# Binder design against molybdopterin synthase catalytic subunit

The target was the molybdopterin synthase catalytic subunit from Alphaproteobacteria.

Target sequence: MIELVERSIDPARLLTAFAERVAGAGAMVSFTGIVRGEAGKGVEALFLDHAPVLTAREIERAAAEARDRWRLVGSCIVHRVGRIGVGETVVFAATAAAHRREAFEACDFLVDFLKTDAPFWKKEIRRSGEAWIEPSKRDYGDRDRWR

Starting minibinder: MKKEKSIRSLLNSEDKQIIDEFIEFAKKYLANEGQDPDRLINIIRIVKRHFNDFLSPEMKRLIEEVEKNPNIEDARIVLQRLVEFLEELRKKLQ

A model of the two together, with the target as the first chain:
Amino acid sequence: MIELVERSIDPARLLTAFAERVAGAGAMVSFTGIVRGEAGKGVEALFLDHAPVLTAREIERAAAEARDRWRLVGSCIVHRVGRIGVGETVVFAATAAAHRREAFEACDFLVDFLKTDAPFWKKEIRRSGEAWIEPSKRDYGDRDRWR
Amino acid sequence: MKKEKSIRSLLNSEDKQIIDEFIEFAKKYLANEGQDPDRLINIIRIVKRHFNDFLSPEMKRLIEEVEKNPNIEDARIVLQRLVEFLEELRKKLQ
């Protein structure tokens, strides 16, 4: 299941619903991404722009790749778009497989994809102003592990 | 001899939406003086993934060159050419 939503998401409810859908899997791994407010930086929110159909299709492609590569029982990605305040959940991603290695690796792969290759354009909103931001060198290095 | 009529039969309504969305997304990024060659390359790869069969051999070579030796100047030029390509493709679908 892949969803792009503007409204807040509840990772606990998403995890419970996912667990019910993947009954019989031997392992389940989830990731919750949260917008951080760095003390003294004045960060108030993150704004995610995207291309609605294109972004959904690119995420669907990555999820299908993960399913085939790690033989997943299921996967779930719910990602926010628009304005997301400090402390709010921006993304929930989950994978399920027969064994833990596949579930861990697939979830790690999908999160790396979402942080780099997924067509989101991120703007950091501060008390002092706004600036578009790019993935870090570390983000790209982590993504390159899967090549 | 793949002709424009064959192109129209190969692209559905979702492909038309993707063309419109990519053009808008890429233009916003280029106007904001896109500063990250990795981001520019990723955007270029998205076009290649969706429209590879419609790209000229010259265009494919330019994409391959910028993938092998990433830099902002070449990536911006390639991305601008891809936007122009998609704008022309969009005209043929209307």
């Amino acid at each position: 299941m892949i969803e792009l939503v503007e409204r807040s998401i509840d990772p606990a409810r998403l995890l419970t619903a996912f667990a019910e859908r993947v009954a019989g899997a031997g392992a389940m791994v989830s990731f919750t991404g949260i917008v951080r407010g760095e003390a003294g930086k004045g960060v108030e929110a993150l704004f995610l722009d995207h291309a609605p159909v294109l972004t959904a299709r690119e995420i669907e492609r990555a999820a299908a790749e993960a399913r085939d590569r790690w033989r997943l029982v299921g996967s779930c990605i719910v990602h926010r778009v628009g304005r997301i305040g400090v402390g709010e959940t921006v993304v929930f991603a989950a994978t399920a497989a027969a064994h833990r290695r596949e579930a861990f690796e697939a979830c790690d792969f999908l999160v790396d994809f979402l942080k780099t290759d997924a067509p989101f354009w991120k703007k950091e909103i501060r008390r002092s102003g706004e600036a578009w931001i790019e993935p870090s060198k570390r983000d790209y290095g982590d993504r390159d592990r899967w090549r | 001899m793949k002709k424009e009529k064959s192109i129209r039969s190969l692209l559905n309504s979702e492909d038309k939406q993707i063309i419109d969305e990519f053009i808008e997304f890429a233009k916003k990024y280029l106007a904001n003086e896109g500063q990250d060659p990795d981001r520019l390359i990723n955007i270029i790869r998205i076009v290649k993934r969706h429209f590879n069969d419609f790209l000229s051999p010259e265009m494919k070579r330019l994409i391959e060159e910028v993938e092998k030796n990433p830099n902002i100047e070449d990536a911006r030029i390639v991305l601008q050419r891809l936007v122009e390509f998609l704008e022309e493709l969009r005209k043929k679908l209307q």

All structures and binding effects described here were computed, and none was measured.

1. The starting design, the first reference, received K28R in helix 1 and R39K, N42Q and I46M in helix 2. K28 had paired with target D49, R39 had bonded to target F120 and E134, N42 to target D117, and I46 had covered target L54, E58 and P119. The candidate was predicted to bind more weakly. R28 kept its salt bridge, but K39 bonded only to the target's T116 backbone, Q42 lost its hydrogen bond and M46 left L54. Lysine probably could not reproduce arginine's multiple bonds.

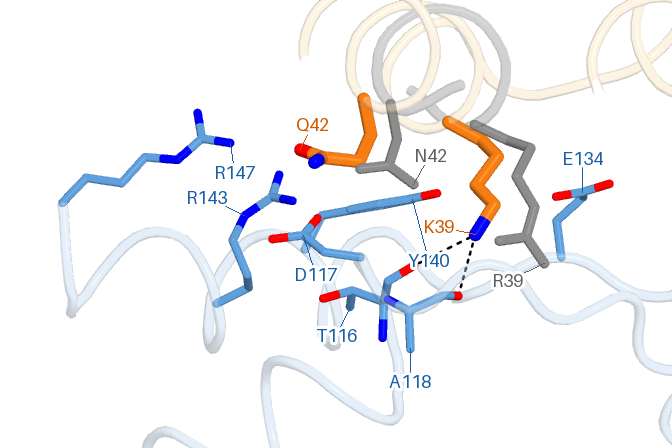
R39K and N42Q near target T116, D117 and E134, with old side chains gray, new ones orange and target residues blue. Here and below, any dashes link polar atoms that lie close in one sampled model; only those that persist from model to model count as bonds in the text.

2. Next came E21Q in helix 1, E33L and D36N in the loop, and N42V. E21 had bonded to the target's V53 and L54 backbone, E33 had no stable partner, D36 lay beside target E134, and N42 bonded to target D117. Predicted to bind better, this candidate became the reference. Q21 preserved the backbone bonds, V42 rested against D117, and L33 reached target W132 and E134. Added nonpolar contact and less repulsion near E134 may have outweighed the loss of binder R39's salt bridge.

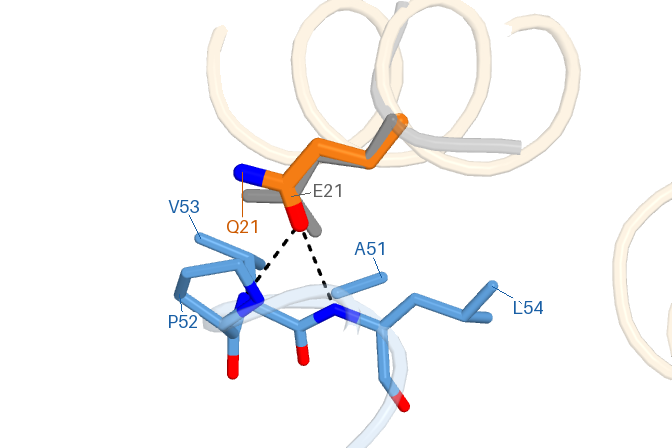
E21Q beside target A51, V53 and L54.

3. E14P, F25E, K28Q and R39L were tried together. E14 and K28 had formed salt bridges with target R57 and D49, F25 had covered target P119 and W121, and R39 had bonded to target backbone. The candidate was far less likely to bind, by the model. No reliable pose emerged, so contacts could not explain the result, although a charge facing a nonpolar patch is usually costly.

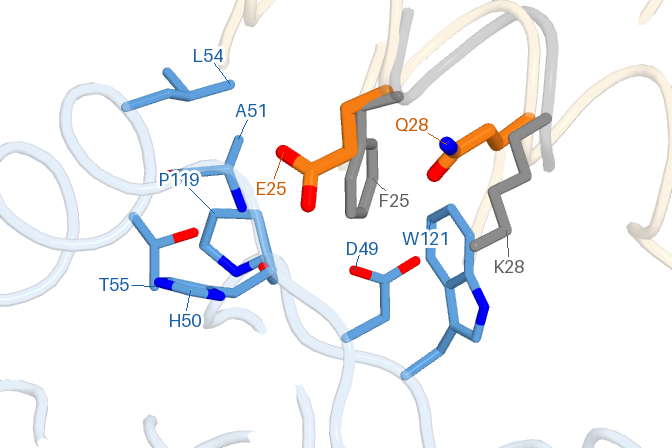
F25E and K28Q, overlaid on the reference pose, near target D49, P119 and W121.

4. This candidate carried Q17R, F25I, Y29R and L33F. Q17 had touched target V53, F25 and Y29 had shared target W121, Y29 had bonded to target E134, and L33 had met target W132. Much weaker binding was predicted. I25 lost target P119, R29 traded E134 for target D49, R17 only grazed V53, and F33 found no lasting partner. Removing two rings from around W121 plausibly loosened the interface.

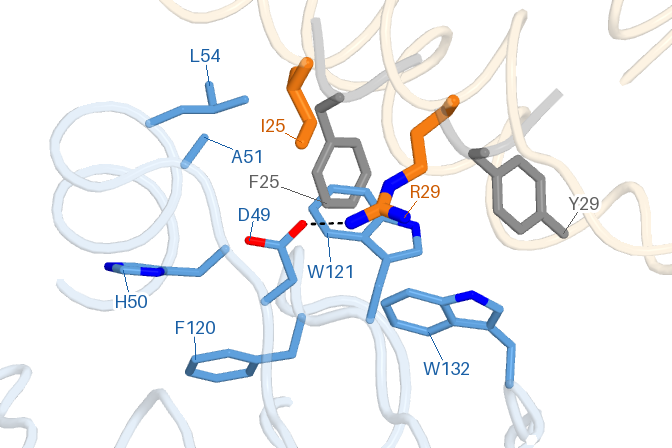
F25I and Y29R near target D49, F120 and W121.

5. Q35H in the loop accompanied D38F, R39F and R45Y in helix 2. Q35 had brushed target E134, D38 had touched target Y140, R39 had bonded to target backbone, and R45 lay near target R147. The set was expected to reduce affinity. H35 and F38 changed little, and Y45 made no stable contact. F39 reached target W121 but surrendered the T116 and F120 backbone bonds, a likely cost.

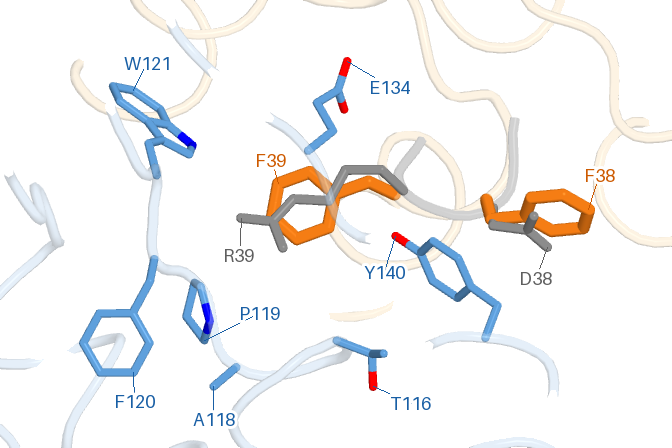
R39F and D38F near target T116, F120, W121 and Y140.

6. The replacements were E14K, L33T, R49H and H50A. E14 had paired with target R57, L33 had touched target W132, and helix 2's R49 and H50 had both engaged target E58. The candidate was predicted to bind worse. H49 hydrogen-bonded to target E58 and R61, but K14, T33 and A50 made little or no contact. Losing two salt bridges may have dominated.

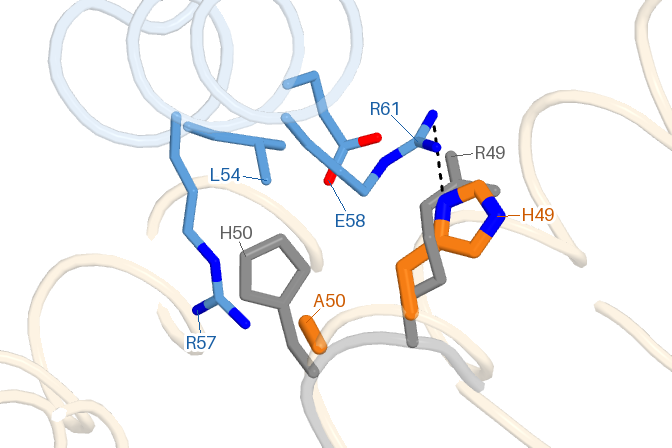
R49H and H50A facing target R57, E58 and R61.

7. F22M, K28R, L33F and I46W were combined. F22 had touched target L54, K28 target D49 and W121, L33 target W132 and E134, and I46 target L54, E58 and P119. The candidate was predicted to bind more tightly and became the reference. M22 and R28 kept the main contacts, F33 added W121, and binder R39 regained its E134 salt bridge. W46 added a hydrogen bond to the target's D117 backbone, so its indole may have supplied both coverage and a donor. F33, idle in candidate 4, perhaps needed binder F25 and Y29 nearby.

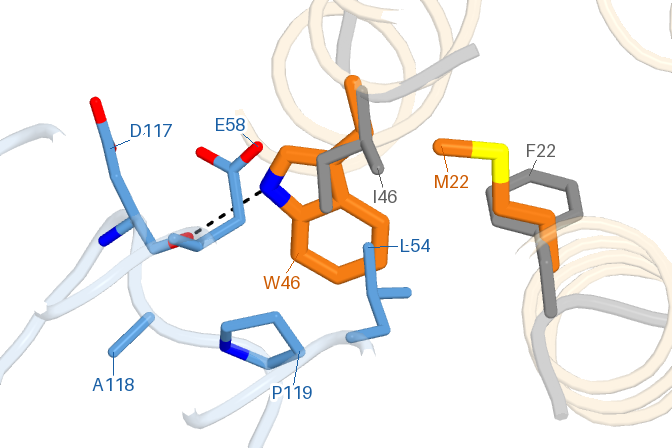
I46W and F22M against target L54, E58, D117 and P119.

8. Q21E, F25L, F33G and W46I followed. Q21 had bonded to target V53 and L54, F25 and F33 had flanked target W121, and W46 had bonded to target D117. The model rated binding less likely. E21 retained the backbone bonds, but L25 and G33 scarcely reached the target, I46 lost the hydrogen bond, and binder Y29 left target E134. The smaller side chains probably left this surface underfilled.

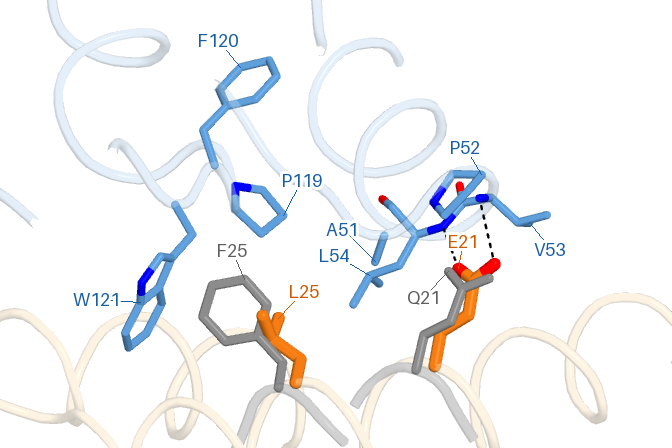
Q21E and F25L near target V53, L54, P119 and W121.

9. E14H, Y29T, F33K and D38V replaced residues that had contacted target R57, E134, W132 and Y140, respectively. Predicted binding weakened. H14 kept a hydrogen bond to R57 in place of the salt bridge, and V38 still touched Y140. T29 merely brushed target W121 and K33 had no stable partner, again suggesting a need for rings here.

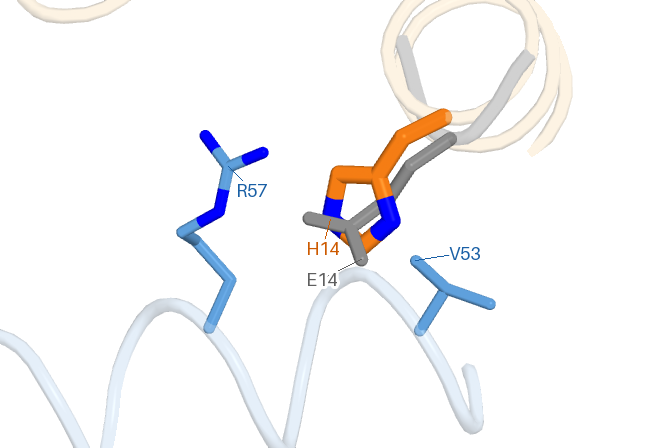
E14H beside target V53 and R57.

10. This candidate combined E14A, Y29R, W46Y and R49M. E14 and R49 had paired with target R57 and E58, Y29 had bonded to target E134, and W46 had spanned target L54 to D117. It was expected to reduce affinity sharply. Y46 preserved the D117 bond but lost L54, R29 hardly touched the target, and neither A14 nor M49 could form a salt bridge. These losses probably added up.

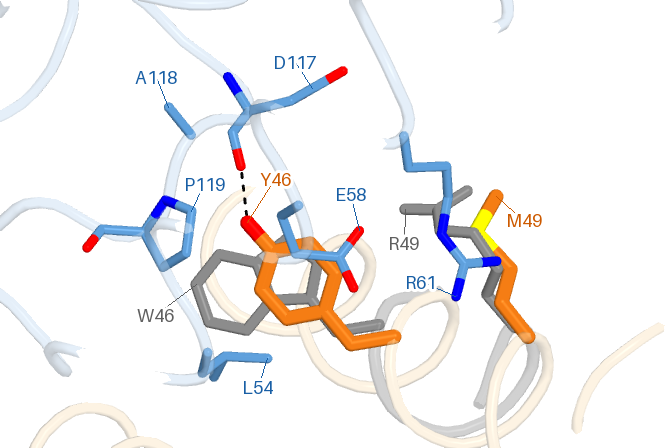
W46Y and R49M near target L54, E58, R61 and D117.

11. E14A was tried with I18L, Y29F and R39K. E14 had paired with target R57, I18 had touched target V53 and L54, and both Y29 and R39 had bonded to target E134. The candidate was predicted to bind worse. A14 lost its salt bridge, though binder D15 took up R57, which L18 also reached. F29 kept its packing without the hydroxyl, and K39 again bonded to target T116. Losing both bonds to E134 may have mattered.

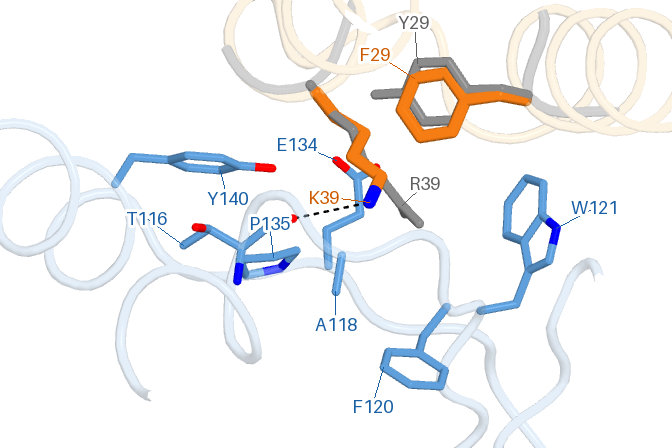
R39K and Y29F near target T116, W121 and E134.

12. R28L, D38Q, R45I and W46F came next. R28 had paired with target D49, D38 and R45 lay near like charges on the target, and W46 had bonded to target D117. Binding was predicted to be far weaker. Q38 bonded to target R143 and I45 lacked a stable contact. L28 and F46 still packed but lost their polar bonds, and binder Y29 left target E134. Relieving repulsion apparently could not compensate.

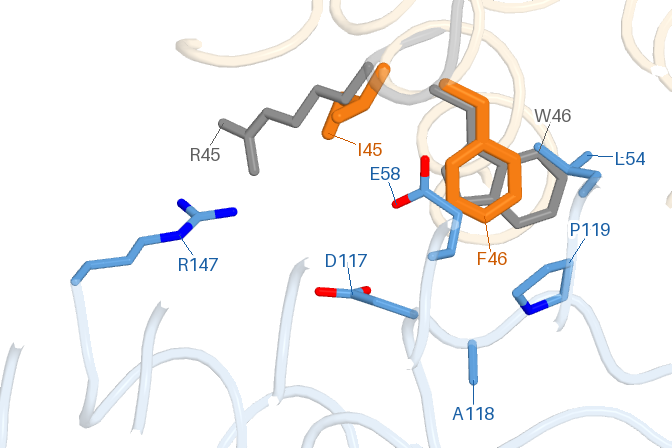
W46F and R45I near target L54, D117, P119 and R147.

13. The replacements were E14N, Q21L, F25G and D38N. E14 had paired with target R57, Q21 had bonded to target V53 and L54, F25 had covered target P119 to W121, and D38 had touched target Y140. The model found binding much less likely. N38 stayed on Y140, but N14 disengaged, L21 touched only target A51, and G25 only skimmed W121. Helix 1 had probably lost too many anchors.

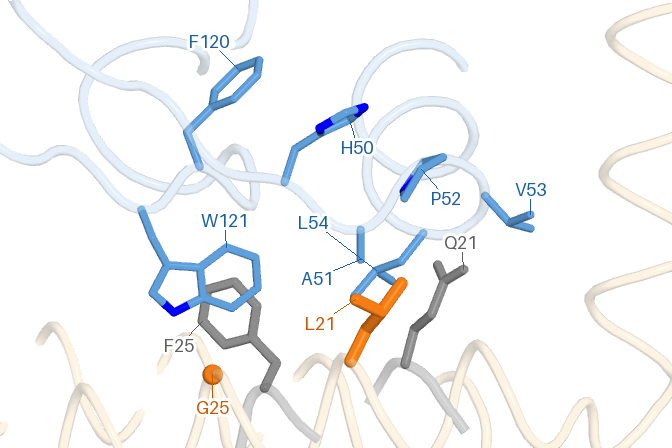
Q21L and F25G near target A51, V53, L54 and W121.

14. Q17L, Q21H, N36G and R39L were introduced. Q17 had touched target V53, N36 had grazed target E134, and Q21 and R39 had bonded to target backbone. The candidate was predicted to bind much worse. L17 kept V53, while G36 lost contact. H21 and L39 touched the target without hydrogen bonds, and binder Y29 left E134, suggesting that packing could not substitute for those bonds.

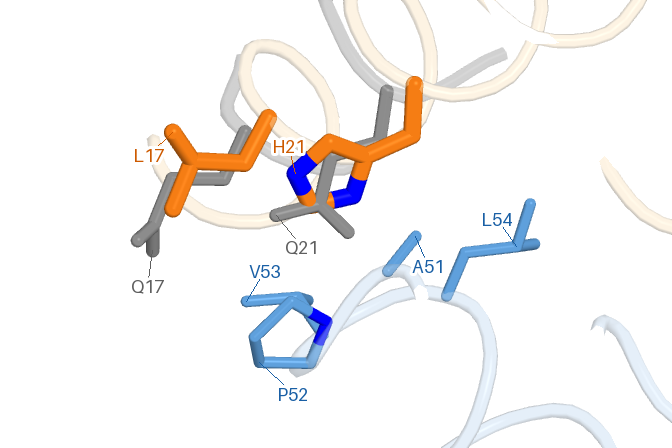
Q21H and Q17L beside target A51, V53 and L54.

15. This candidate carried E14K, Q17S, I18L and N36W. E14, Q17 and I18 had surrounded target V53, with E14 also pairing with target R57, while N36 lay at the interface's edge. A large drop in affinity was expected. W36 reached target K137, but the other three largely released V53, and binder R39 and W46 each lost a bond. Uncovering V53 and placing lysine near R57 were plausible causes.

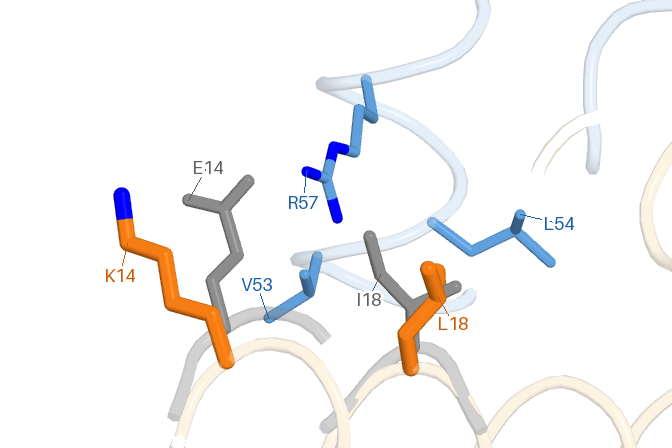
I18L and E14K near target V53, L54 and R57.

16. Q17I, R39Y, W46I and R49V replaced residues that had engaged target V53, E134, D117 and E58, respectively. The candidate was predicted to bind far more weakly. I17 kept V53, Y39 lay against target E134 and P135, I46 lost target L54, and V49 touched only target R61. Helix 2 gave up two salt bridges and its bonds to the target's F120 and D117 backbone, probably the main cost.

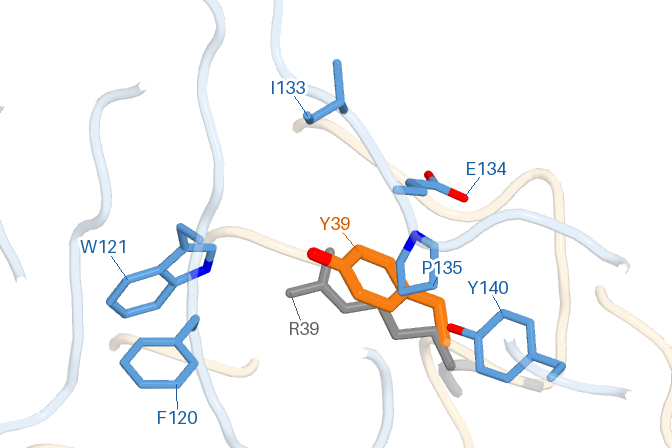
R39Y near target F120, E134, P135 and Y140.

17. I18A, R28D, F33I and R49W were combined. I18 had touched target V53 and L54, F33 had met target W121 and W132, and R28 and R49 had paired with target D49 and E58. By the model, binding was far less likely. The pose was too uncertain to assign contacts, though D28 would presumably have repelled D49.

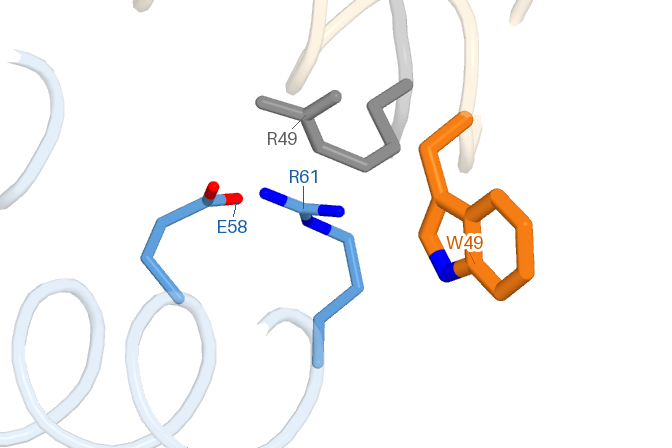
R49W, overlaid on the reference pose, near target E58 and R61.

Candidate 7 was the best overall, carrying E21Q, F22M, K28R, E33F, D36N, N42V and I46W. It had a confidently modelled interface and was predicted to bind far better than the start.

Final sequence: MKKEKSIRSLLNSEDKQIIDQMIEFAKRYLANFGQNPDRLIVIIRWVKRHFNDFLSPEMKRLIEEVEKNPNIEDARIVLQRLVEFLEELRKKLQ

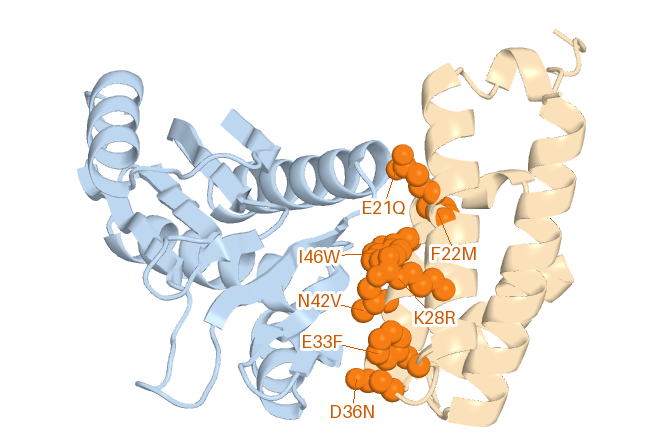
The final complex, with the target pale blue, the binder pale orange and side chains that differ from the start as orange spheres.

Because replacements came in groups, individual preferences remained inferences. The predictions favored aromatic binder residues F25, Y29 and F33 around target W121, nonpolar residues at binder 18 and 22 against target V53 and L54, and W46 across target L54 and P119. They favored hydrogen bonds to target backbone from binder Q21 or E21, R39 and W46, and complementary charges: binder E14 with target R57, R28 with D49, R39 with E134, and R49 with E58. They disfavored sets that shrank the rings, removed or reversed those charges, or traded hydrogen bonds for packing alone.